# Mutating an antibody Fv against a DUF1659 protein

Our target is a DUF1659 domain-containing protein from Enterococcaceae: MEKIFDSKKSILTFKAVGDDKPRKQTLANLKESATDENILDLGDIFDSLAPKDEPLERLSIVNTHHYDM

Our starting binder is an antibody Fv: VH: EVQLVQSGAEVKKPGASVKVSCKASGYDFNKGGIHWVRQAPGQGLEWIGGINPKYGRTKYRQKFQGRVTMTADTSTSTVYMELSSLRSEDTAVYYCARLFFILEDDKNHRRFDVWGQGTLVTVSS VL: DVQVTQSPSSLSASVGDRVTITCRSSQSLSWNPFLSSLSWYLHKPGKAPQLLIYEVSNRASGVPDRFSGSGSGTDFTLTISSLQPEDFATYYCMQLFGNKATFGQGTKVEIK

Modelled complex:
């Protein structure tokens, strides 16, 4: 019985502006072989494009696997 | 308009350290990275490392890890590269370059678009 | 680490010649298109490097039409369609992967 990779993604959460909800951006379809360093580099890239008053506050990594029973 | 101006030439003895400055102007210093590239006599371009000035996050070529430190001063829009434990093979022209960030057509268009004038560092007895 | 190899290391050519330089990378650009970028630079002694081509095939501002880039995946080409006197220089490809850059070893284009 083998643990089977399904997907890897990152969720970027940016600082809220005023009373608005924080903006989230999903980076989907990351390779299983993508390292935390690769994903942090993606964070830097998308933060560099964000408005000055809306910096990146959180980077989350989501891994999904399954077993065939 | 967009300019990177580097500090002047340096002569150092083996074992010393050198700190080269790169002052940026004409753009938002917190946007993009500043990277350092050198060329030793008779050699090609060699990437040393880079810094994200906004967060101070650095990346170094493994060969320089432990000998190089890059820092940024946002109040003066200046990046510094310090290389320690100098050897004769560190003699080179050192360039800073801006890593320009733009997304067009959902593609990464990052490149070194603006370069400093270069700083000659000579390491000799 | 990403490795970038250029071919040839040097070449001799005359004004008006068509010149082709190739670049091979150990890391495919298609692995993640946001992390990867490939660009070409010109370098002359005593001057800062100059951007020629970015994102494989886009000419930088002010770069003449005789310069073109092509390729995909791991294999890339810079072409100078009709070499001019000012084109004798050393050319570098560079792959950016994440926040790390790797230059090829360079191709010196010399007058025949």
């Amino acid at each position: 019985m083998e643990k089977i990779f399904d997907s890897k993604k990152s969720i970027l959460t940016f600082k809220a502006v005023g009373d608005d909800k924080p903006r989230k951006q999903t980076l989907a379809n990351l390779k299983e072989s993508a390292t935390d360093e690769n994903i942090l580099d993606l964070g830097d890239i998308f933060d560099s494009l964000a408005p000055k008053d809306e910096p990146l506050e959180r980077l989350s990594i989501v891994n999904t696997h399954h077993y065939d029973m | 308009e967009v300019q990177l101006v580097q500090s002047g030439a340096e002569v150092k003895k083996p074992g010393a350290s050198v700190k080269v400055s790169c002052k940026a102007s004409g753009y938002d210093f917190n946007k993009g990275g500043i990277h350092w590239v050198r060329q030793a006599p008779g050699q090609g371009l060699e990437w040393i490392g880079g810094i994200n000035p906004k967060y101070g996050r650095t990346k170094y070529r493994q060969k320089f890890q432990g000998r190089v430190t890059m820092t940024a001063d946002t109040s003066t829009s200046t990046v510094y590269m310090e290389l320690s434990s100098l050897r004769s093979e560190d003699t080179a022209v050192y360039y800073c370059a801006r890593l320009f960030f733009i997304l067009e057509d959902d593609k990464n268009h990052r490149r070194f678009d603006v370069w400093g004038q270069g700083t000659l560092v000579t390491v000799s007895s | 680490d990403v490795q970038v190899t250029q071919s040839p290391s040097s070449l001799s050519a005359s004004v008006g010649d068509r010149v082709t330089i190739t670049c091979r990378s150990s890391q495919s650009l298609s692995w993640n298109p946001f992390l990867s970028s490939l660009s070409w630079y010109l370098h002359k002694p005593g001057k800062a490097p100059q951007l020629l081509i970015y994102e494989v095939s886009n000419r930088a501002s002010g770069v003449p039409d005789r310069f073109s880039g092509s390729g995909s995946g791991t294999d890339f080409t810079l072409t100078i369609s009709s070499l001019q006197p000012e084109d004798f220089a050393t050319y570098y490809c560079m792959q950016l992967f994440g926040n790390k850059a790797t230059f090829g070893q360079g191709t010196k284009v010399e007058i025949k």

Every structure and binding outcome here comes from computation, and none has been measured at the bench. Residues are numbered sequentially along each chain, not by an antibody convention.

Let's begin with the site. It centres on a target helix bearing the acidic E37, D41, D44 and D47 and the hydrophobic L42, I45, F46 and L49. At the start, heavy-chain K54, Y55, R57 and K59 meet the acids, as does light-chain N99. The hydrophobic residues lie against heavy-chain CDR-H3 and light-chain CDR-L1. Each variant is built on, and compared with, the best design so far, which we call the incumbent.

## Light-chain W31V/L96N/N99K

We first change the light chain by W31V/L96N/N99K. The predicted outcome for binding is a steep decline. In the incumbent, W31 rests against target K31 and A34, N99 hydrogen-bonds to target D41 and D44, and L96 has no lasting contact. The variant cannot be placed reliably on the target, so we have no new contacts to read and cannot single out a mutation.

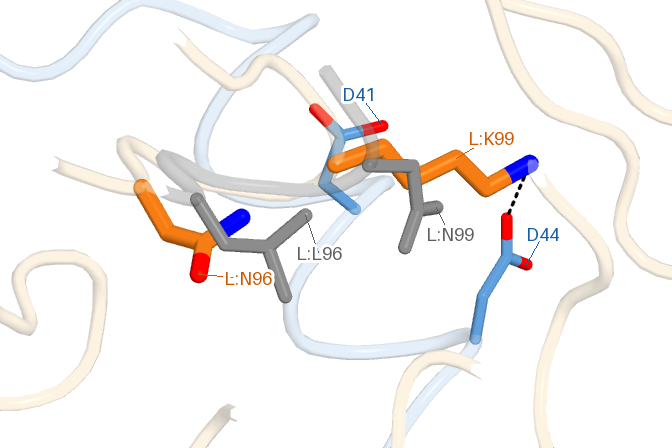
Light-chain N99K and L96N near target D41 and D44, with old side chains gray, new ones orange and target residues blue. These views use one predicted model apiece and draw its polar contacts as dashes; the text follows the consensus of the predictions, so the two can differ.

## Heavy-chain F101V

Carrying heavy-chain F101V, the binder is improved in predicted binding. Phenylalanine at this CDR-H3 position leans on target I45, whereas valine meets L49. The contact stays hydrophobic, and the smaller side chain may fit the helix more comfortably. This variant becomes the incumbent.

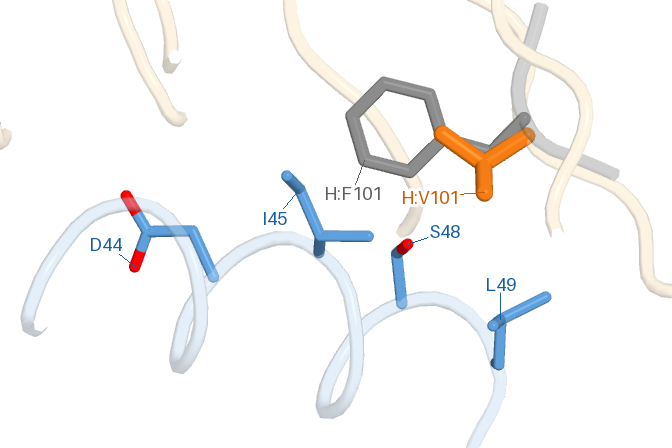
Heavy-chain F101V with target D44, I45, S48 and L49.

## Light-chain N99P

Consider light-chain N99P. Computed affinity is sharply lowered. This CDR-L3 asparagine hydrogen-bonds to target D41 and D44, and its backbone also bonds to D41. With proline, no dependable bound arrangement emerges. Proline has neither a backbone NH nor a polar side chain, and it constrains the loop, any of which could explain the loss.

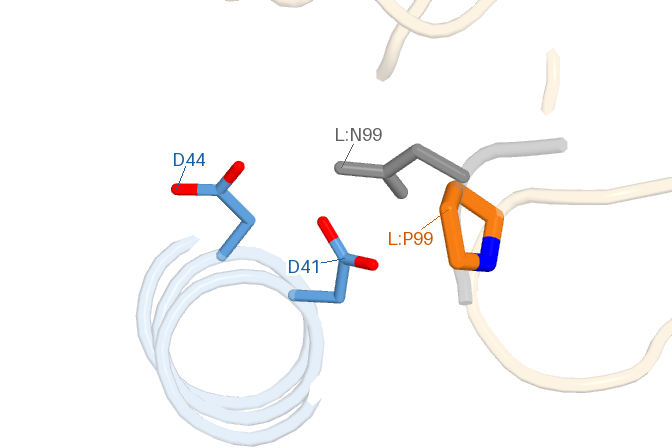
Light-chain N99P with target D41 and D44.

## Heavy-chain N30D/N52R/I102G

Heavy-chain N30D/N52R/I102G leaves the modelled hold on the target tighter. In CDR-H2, N52 offers just a hydrogen bond to target D44. Arginine lies along D44 and D47, forms salt bridges with both, and hydrogen-bonds to S48 and the D44 backbone. Nearby, heavy-chain R57 gains a salt bridge to target E37.

Before and after, heavy-chain position 30 has no steady contact and position 102 only grazes target L49. A long, positive side chain among acids is thus the likeliest explanation, though no variant isolates it. All three mutations carry forward.

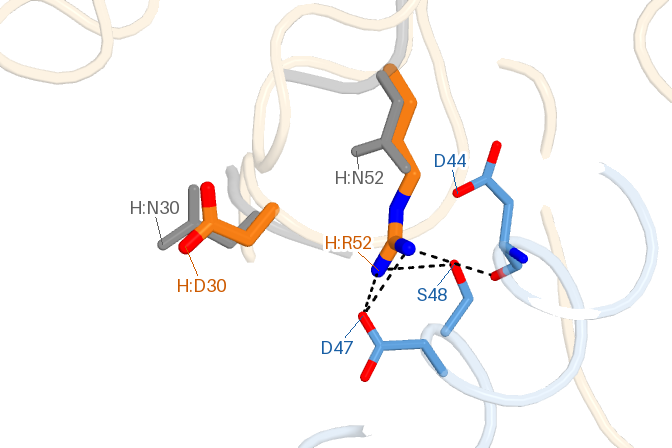
Heavy-chain N52R and N30D with target D44, D47 and S48.

## Heavy-chain V101L

Carrying heavy-chain V101L, the binder is expected to attach less firmly. Valine sits against target S48 and L49, but leucine keeps only S48, and the hydrogen bond from the heavy-chain G32 backbone to S48 disappears. Taken with phenylalanine, this suggests a space suited to a compact side chain. We keep valine.

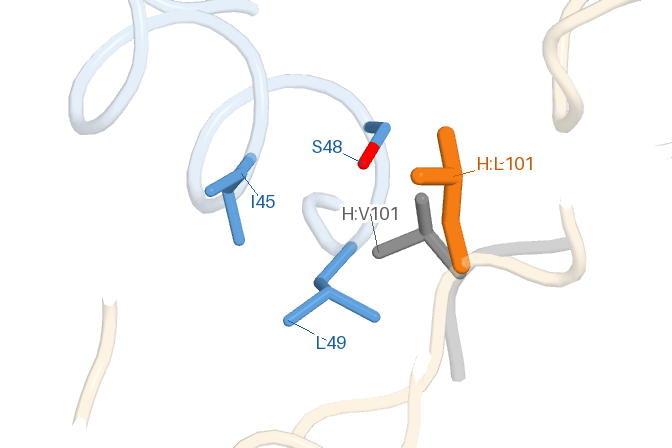
Heavy-chain V101L with target I45, S48 and L49.

## Light-chain L35S

After light-chain L35S, the binder shows a loss in predicted affinity. Leucine in CDR-L1 nestles against target N38 and L42, while serine merely brushes L42. It is probably too short and polar to cover this hydrophobic spot, and leucine stays.

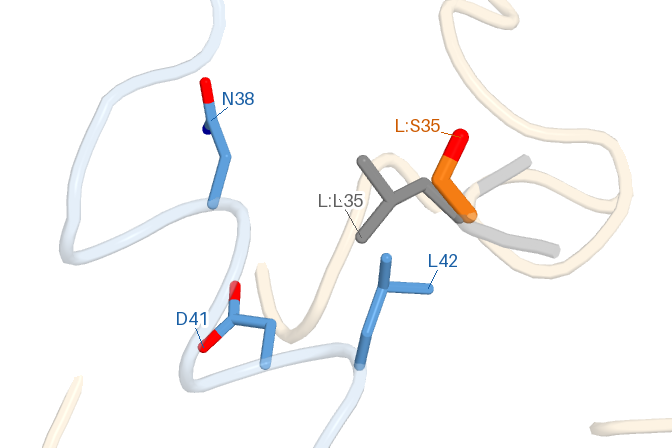
Light-chain L35S with target N38, D41 and L42.

## Light-chain G98R

The next change is light-chain G98R. The computed outcome for binding is a large decline. This CDR-L3 glycine only just reaches target D41, and the arginine variant has no trustworthy position on the target. A positive charge near an acid sounds attractive, but there may be no room, or the loop may need glycine's flexibility.

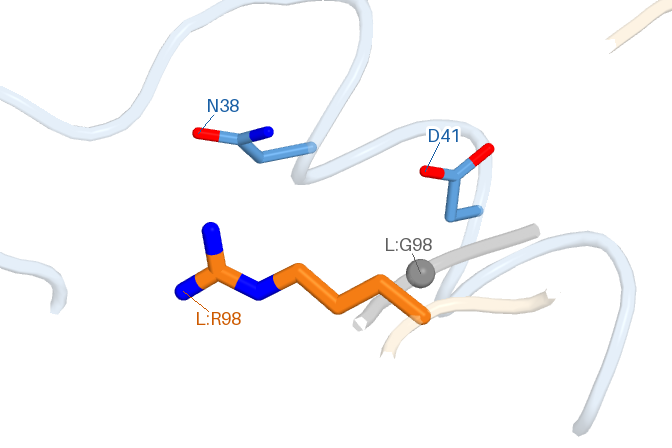
Light-chain G98R with target N38 and D41.

## Heavy-chain K31D

With heavy-chain K31D, the binder is essentially unchanged in predicted binding. Lysine in CDR-H1 hydrogen-bonds to the backbone of target S48 and A50, and aspartate makes no persistent contact. Those bonds apparently add little, perhaps because water can replace them. The incumbent stands.

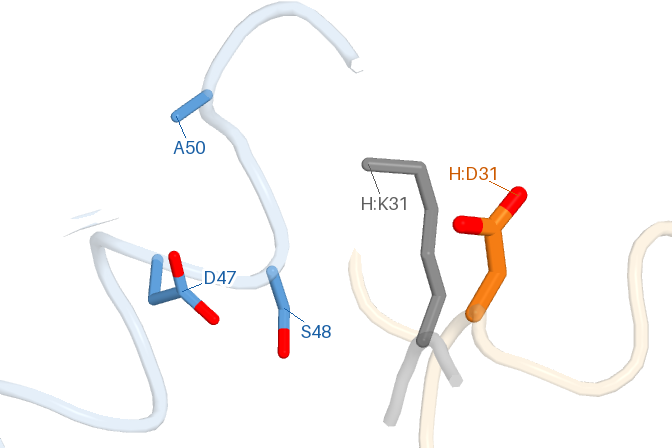
Heavy-chain K31D with target D47, S48 and A50.

## Heavy-chain K54N/Y55R/R110Y

Now consider heavy-chain K54N/Y55R/R110Y. Modelled affinity is greatly lowered. Position 54 trades its salt bridge with target D47 for a hydrogen bond. Position 55 makes the reverse trade, losing its close fit against D47 while reaching the backbone of target L56. Position 110 contacts target I45 either way.

Meanwhile, heavy-chain K31 and G32 lose their hydrogen bonds to the target. We cannot apportion blame, but supplying the D47 salt bridge from next door does not rescue this combination.

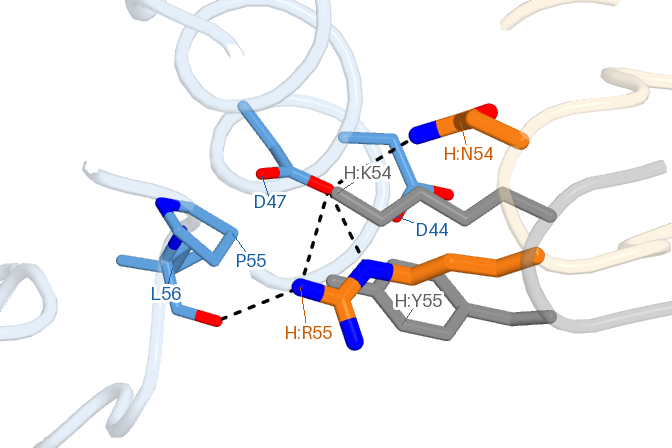
Heavy-chain Y55R and K54N with target D44, D47, P55 and L56.

## Light-chain F97N

Light-chain F97N leaves the predicted hold looser than the incumbent's. Phenylalanine hardly meets target N38, and asparagine has no stable contact, so direct contacts explain little. Since heavy-chain contacts shift too, the ring may help support the binding loops.

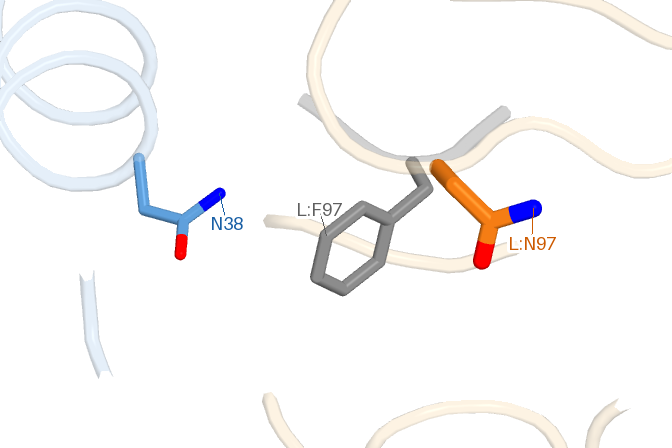
Light-chain F97N with target N38.

## Heavy-chain R52Y/R57H and light-chain G98H

Carrying heavy-chain R52Y/R57H and light-chain G98H, the binder is expected to attach far less firmly. Between them, the arginines form salt bridges with target E37, D41, D44 and D47. Their replacements offer hydrogen bonds instead, tyrosine to D47 and S48, histidine to D44.

Light-chain H98 gains contacts with target N38 and D41, but its neighbour N99 loses its backbone bond to D41. Lost charge pairing and a crowded CDR-L3 are both plausible causes.

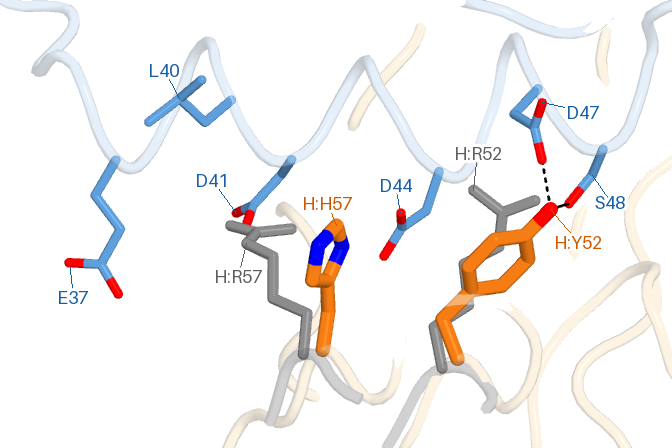
Heavy-chain R52Y and R57H with target E37, D41, D44, D47 and S48.

## Heavy-chain N108Y

After heavy-chain N108Y, computed affinity is roughly level with the incumbent's. Asparagine in CDR-H3 touches target I45 and L49; tyrosine covers F46 and L49 and hydrogen-bonds to Q25. Heavy-chain L103 loses its contact with target L49, so gains and losses may cancel. The mutation is not kept.

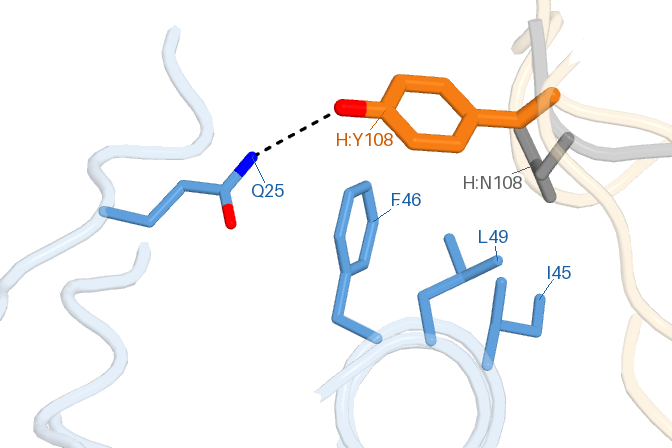
Heavy-chain N108Y with target Q25, I45, F46 and L49.

## Heavy-chain K54Y

Here the change is heavy-chain K54Y, and the predicted outcome is a steep decline in binding. The salt bridge to target D47 gives way to a ring resting on target K52, and heavy-chain G32 and R52 lose hydrogen bonds to target S48. This single mutation suggests that the lysine's charge helps seat the surrounding loops, which also fits the variant containing K54N.

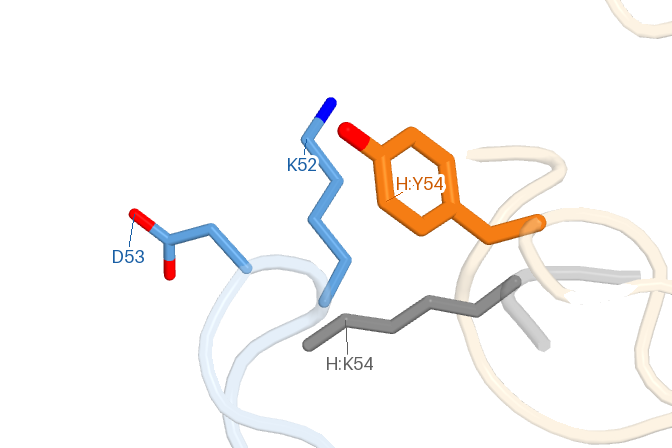
Heavy-chain K54Y with target K52 and D53, the old binder overlaid on the new pose.

## Heavy-chain D105G and light-chain W31A/L38F

Carrying heavy-chain D105G and light-chain W31A/L38F, the binder is about unchanged in modelled binding. Neither heavy-chain 105 nor light-chain 38 engages the target steadily, before or after. Alanine gives up most of the tryptophan's contact with target K31 and A34. However, light-chain N32 picks up target K31 and light-chain F34 reaches target L27, possibly compensating. The incumbent remains.

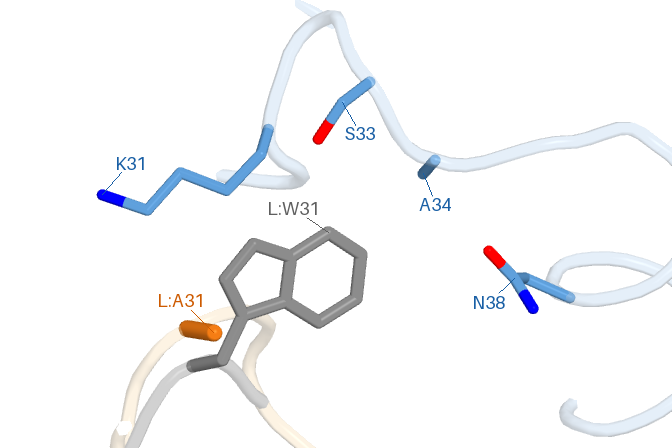
Light-chain W31A with target K31, S33, A34 and N38.

## Heavy-chain R57K/K59Y/N108K

Take heavy-chain R57K/K59Y/N108K. Predicted affinity is lowered. R57 pairs with target E37, D41 and D44, while lysine reaches only D44. K59Y exchanges salt bridges to target E37 and D41 for a hydrogen bond to D44, and N108K keeps target I45 but loses L49. Thinner coverage of the acids is a likely cause, though the mutations are not tested separately.

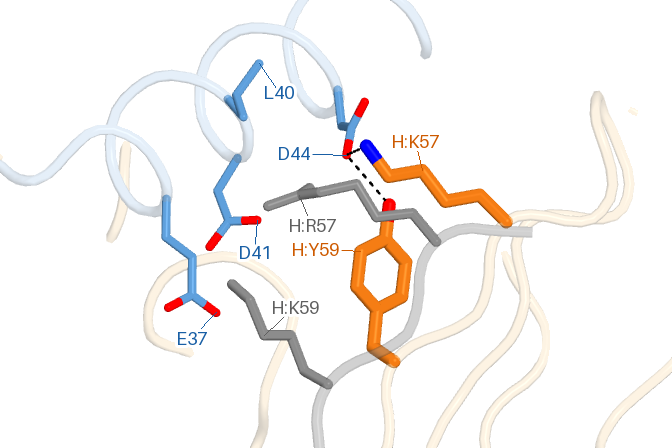
Heavy-chain R57K and K59Y with target E37, L40, D41 and D44.

## Heavy-chain N108V

Heavy-chain N108V leaves the computed hold tighter. Where asparagine meets target I45 and L49, valine settles against I45 and F46, and light-chain F34 gains contact with target L27. A small nonpolar side chain seems to suit this greasy patch better than a polar amide or a bulky tyrosine. We have a new incumbent.

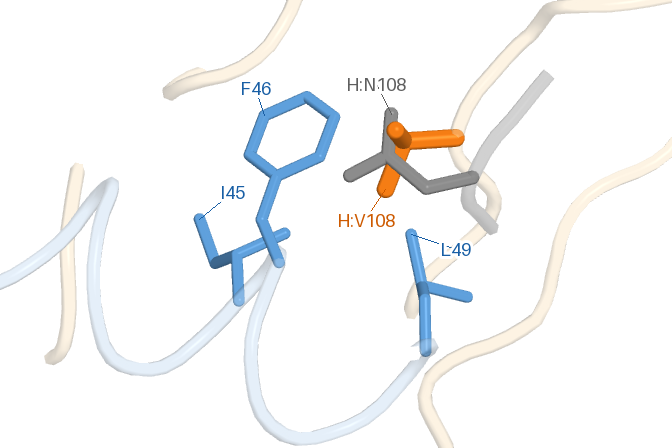
Heavy-chain N108V with target I45, F46 and L49.

## Heavy-chain Y55F and light-chain W31V/N99K

Carrying heavy-chain Y55F and light-chain W31V/N99K, the binder is predicted to attach much less firmly. Y55F removes the hydroxyl that bonds to target D47. W31V reduces contact with target K31, S33 and A34 to a light touch on K31. N99K keeps the backbone bond to target D41 but swaps the side-chain hydrogen bonds for a salt bridge to D44.

Because a variant with light-chain W31A is tolerated, suspicion leans toward the other two mutations, without settling on either.

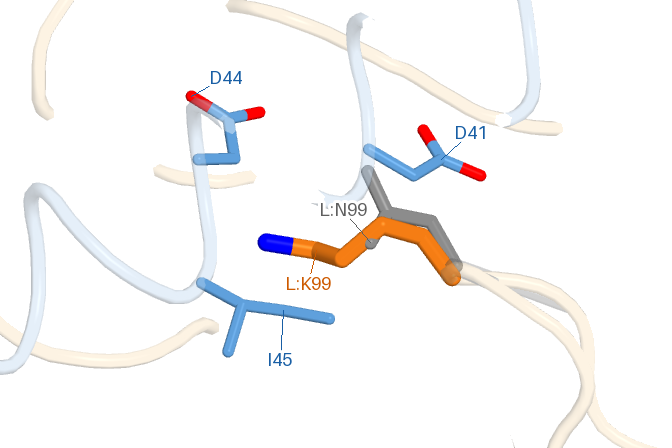
Light-chain N99K with target D41, D44 and I45.

## The final design and what the target wants

The best design carries heavy-chain N30D/N52R/F101V/I102G/N108V with the starting light chain. It is predicted to bind far better than the start, and its interface is modelled with confidence.

Here is its sequence: VH: EVQLVQSGAEVKKPGASVKVSCKASGYDFDKGGIHWVRQAPGQGLEWIGGIRPKYGRTKYRQKFQGRVTMTADTSTSTVYMELSSLRSEDTAVYYCARLFVGLEDDKVHRRFDVWGQGTLVTVSS VL: DVQVTQSPSSLSASVGDRVTITCRSSQSLSWNPFLSSLSWYLHKPGKAPQLLIYEVSNRASGVPDRFSGSGSGTDFTLTISSLQPEDFATYYCMQLFGNKATFGQGTKVEIK

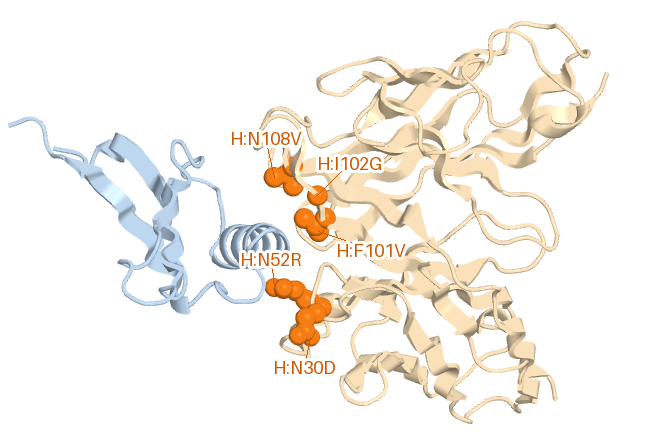
The whole final complex, with the target pale blue, the binder pale orange and side chains that differ from the start as orange spheres.

So what do the predictions favor? First, positive side chains along the helix's acids: heavy-chain R52 at target D44 and D47, K54 at D47, R57 at D41 and D44, and K59 at E37 and D41. Only K54 is tested alone. Hydrogen-bond donors complete this surface, with heavy-chain Y55 at target D47 and light-chain N99 at target D41 and D44.

Second, they favor well-sized nonpolar side chains on the hydrophobic patch: valines at heavy-chain 101 and 108 against target I45, F46 and L49, and leucine at light-chain 35 against target L42. They also favor keeping light-chain F97 and G98, despite their scant contact, while heavy-chain K31 and light-chain W31 appear more negotiable.

Finally, the predictions argue against stripping positive charge from CDR-H2, enlarging heavy-chain 101, making light-chain 35 small and polar, or replacing light-chain G98 or N99, even with a charge that seems to complement the target.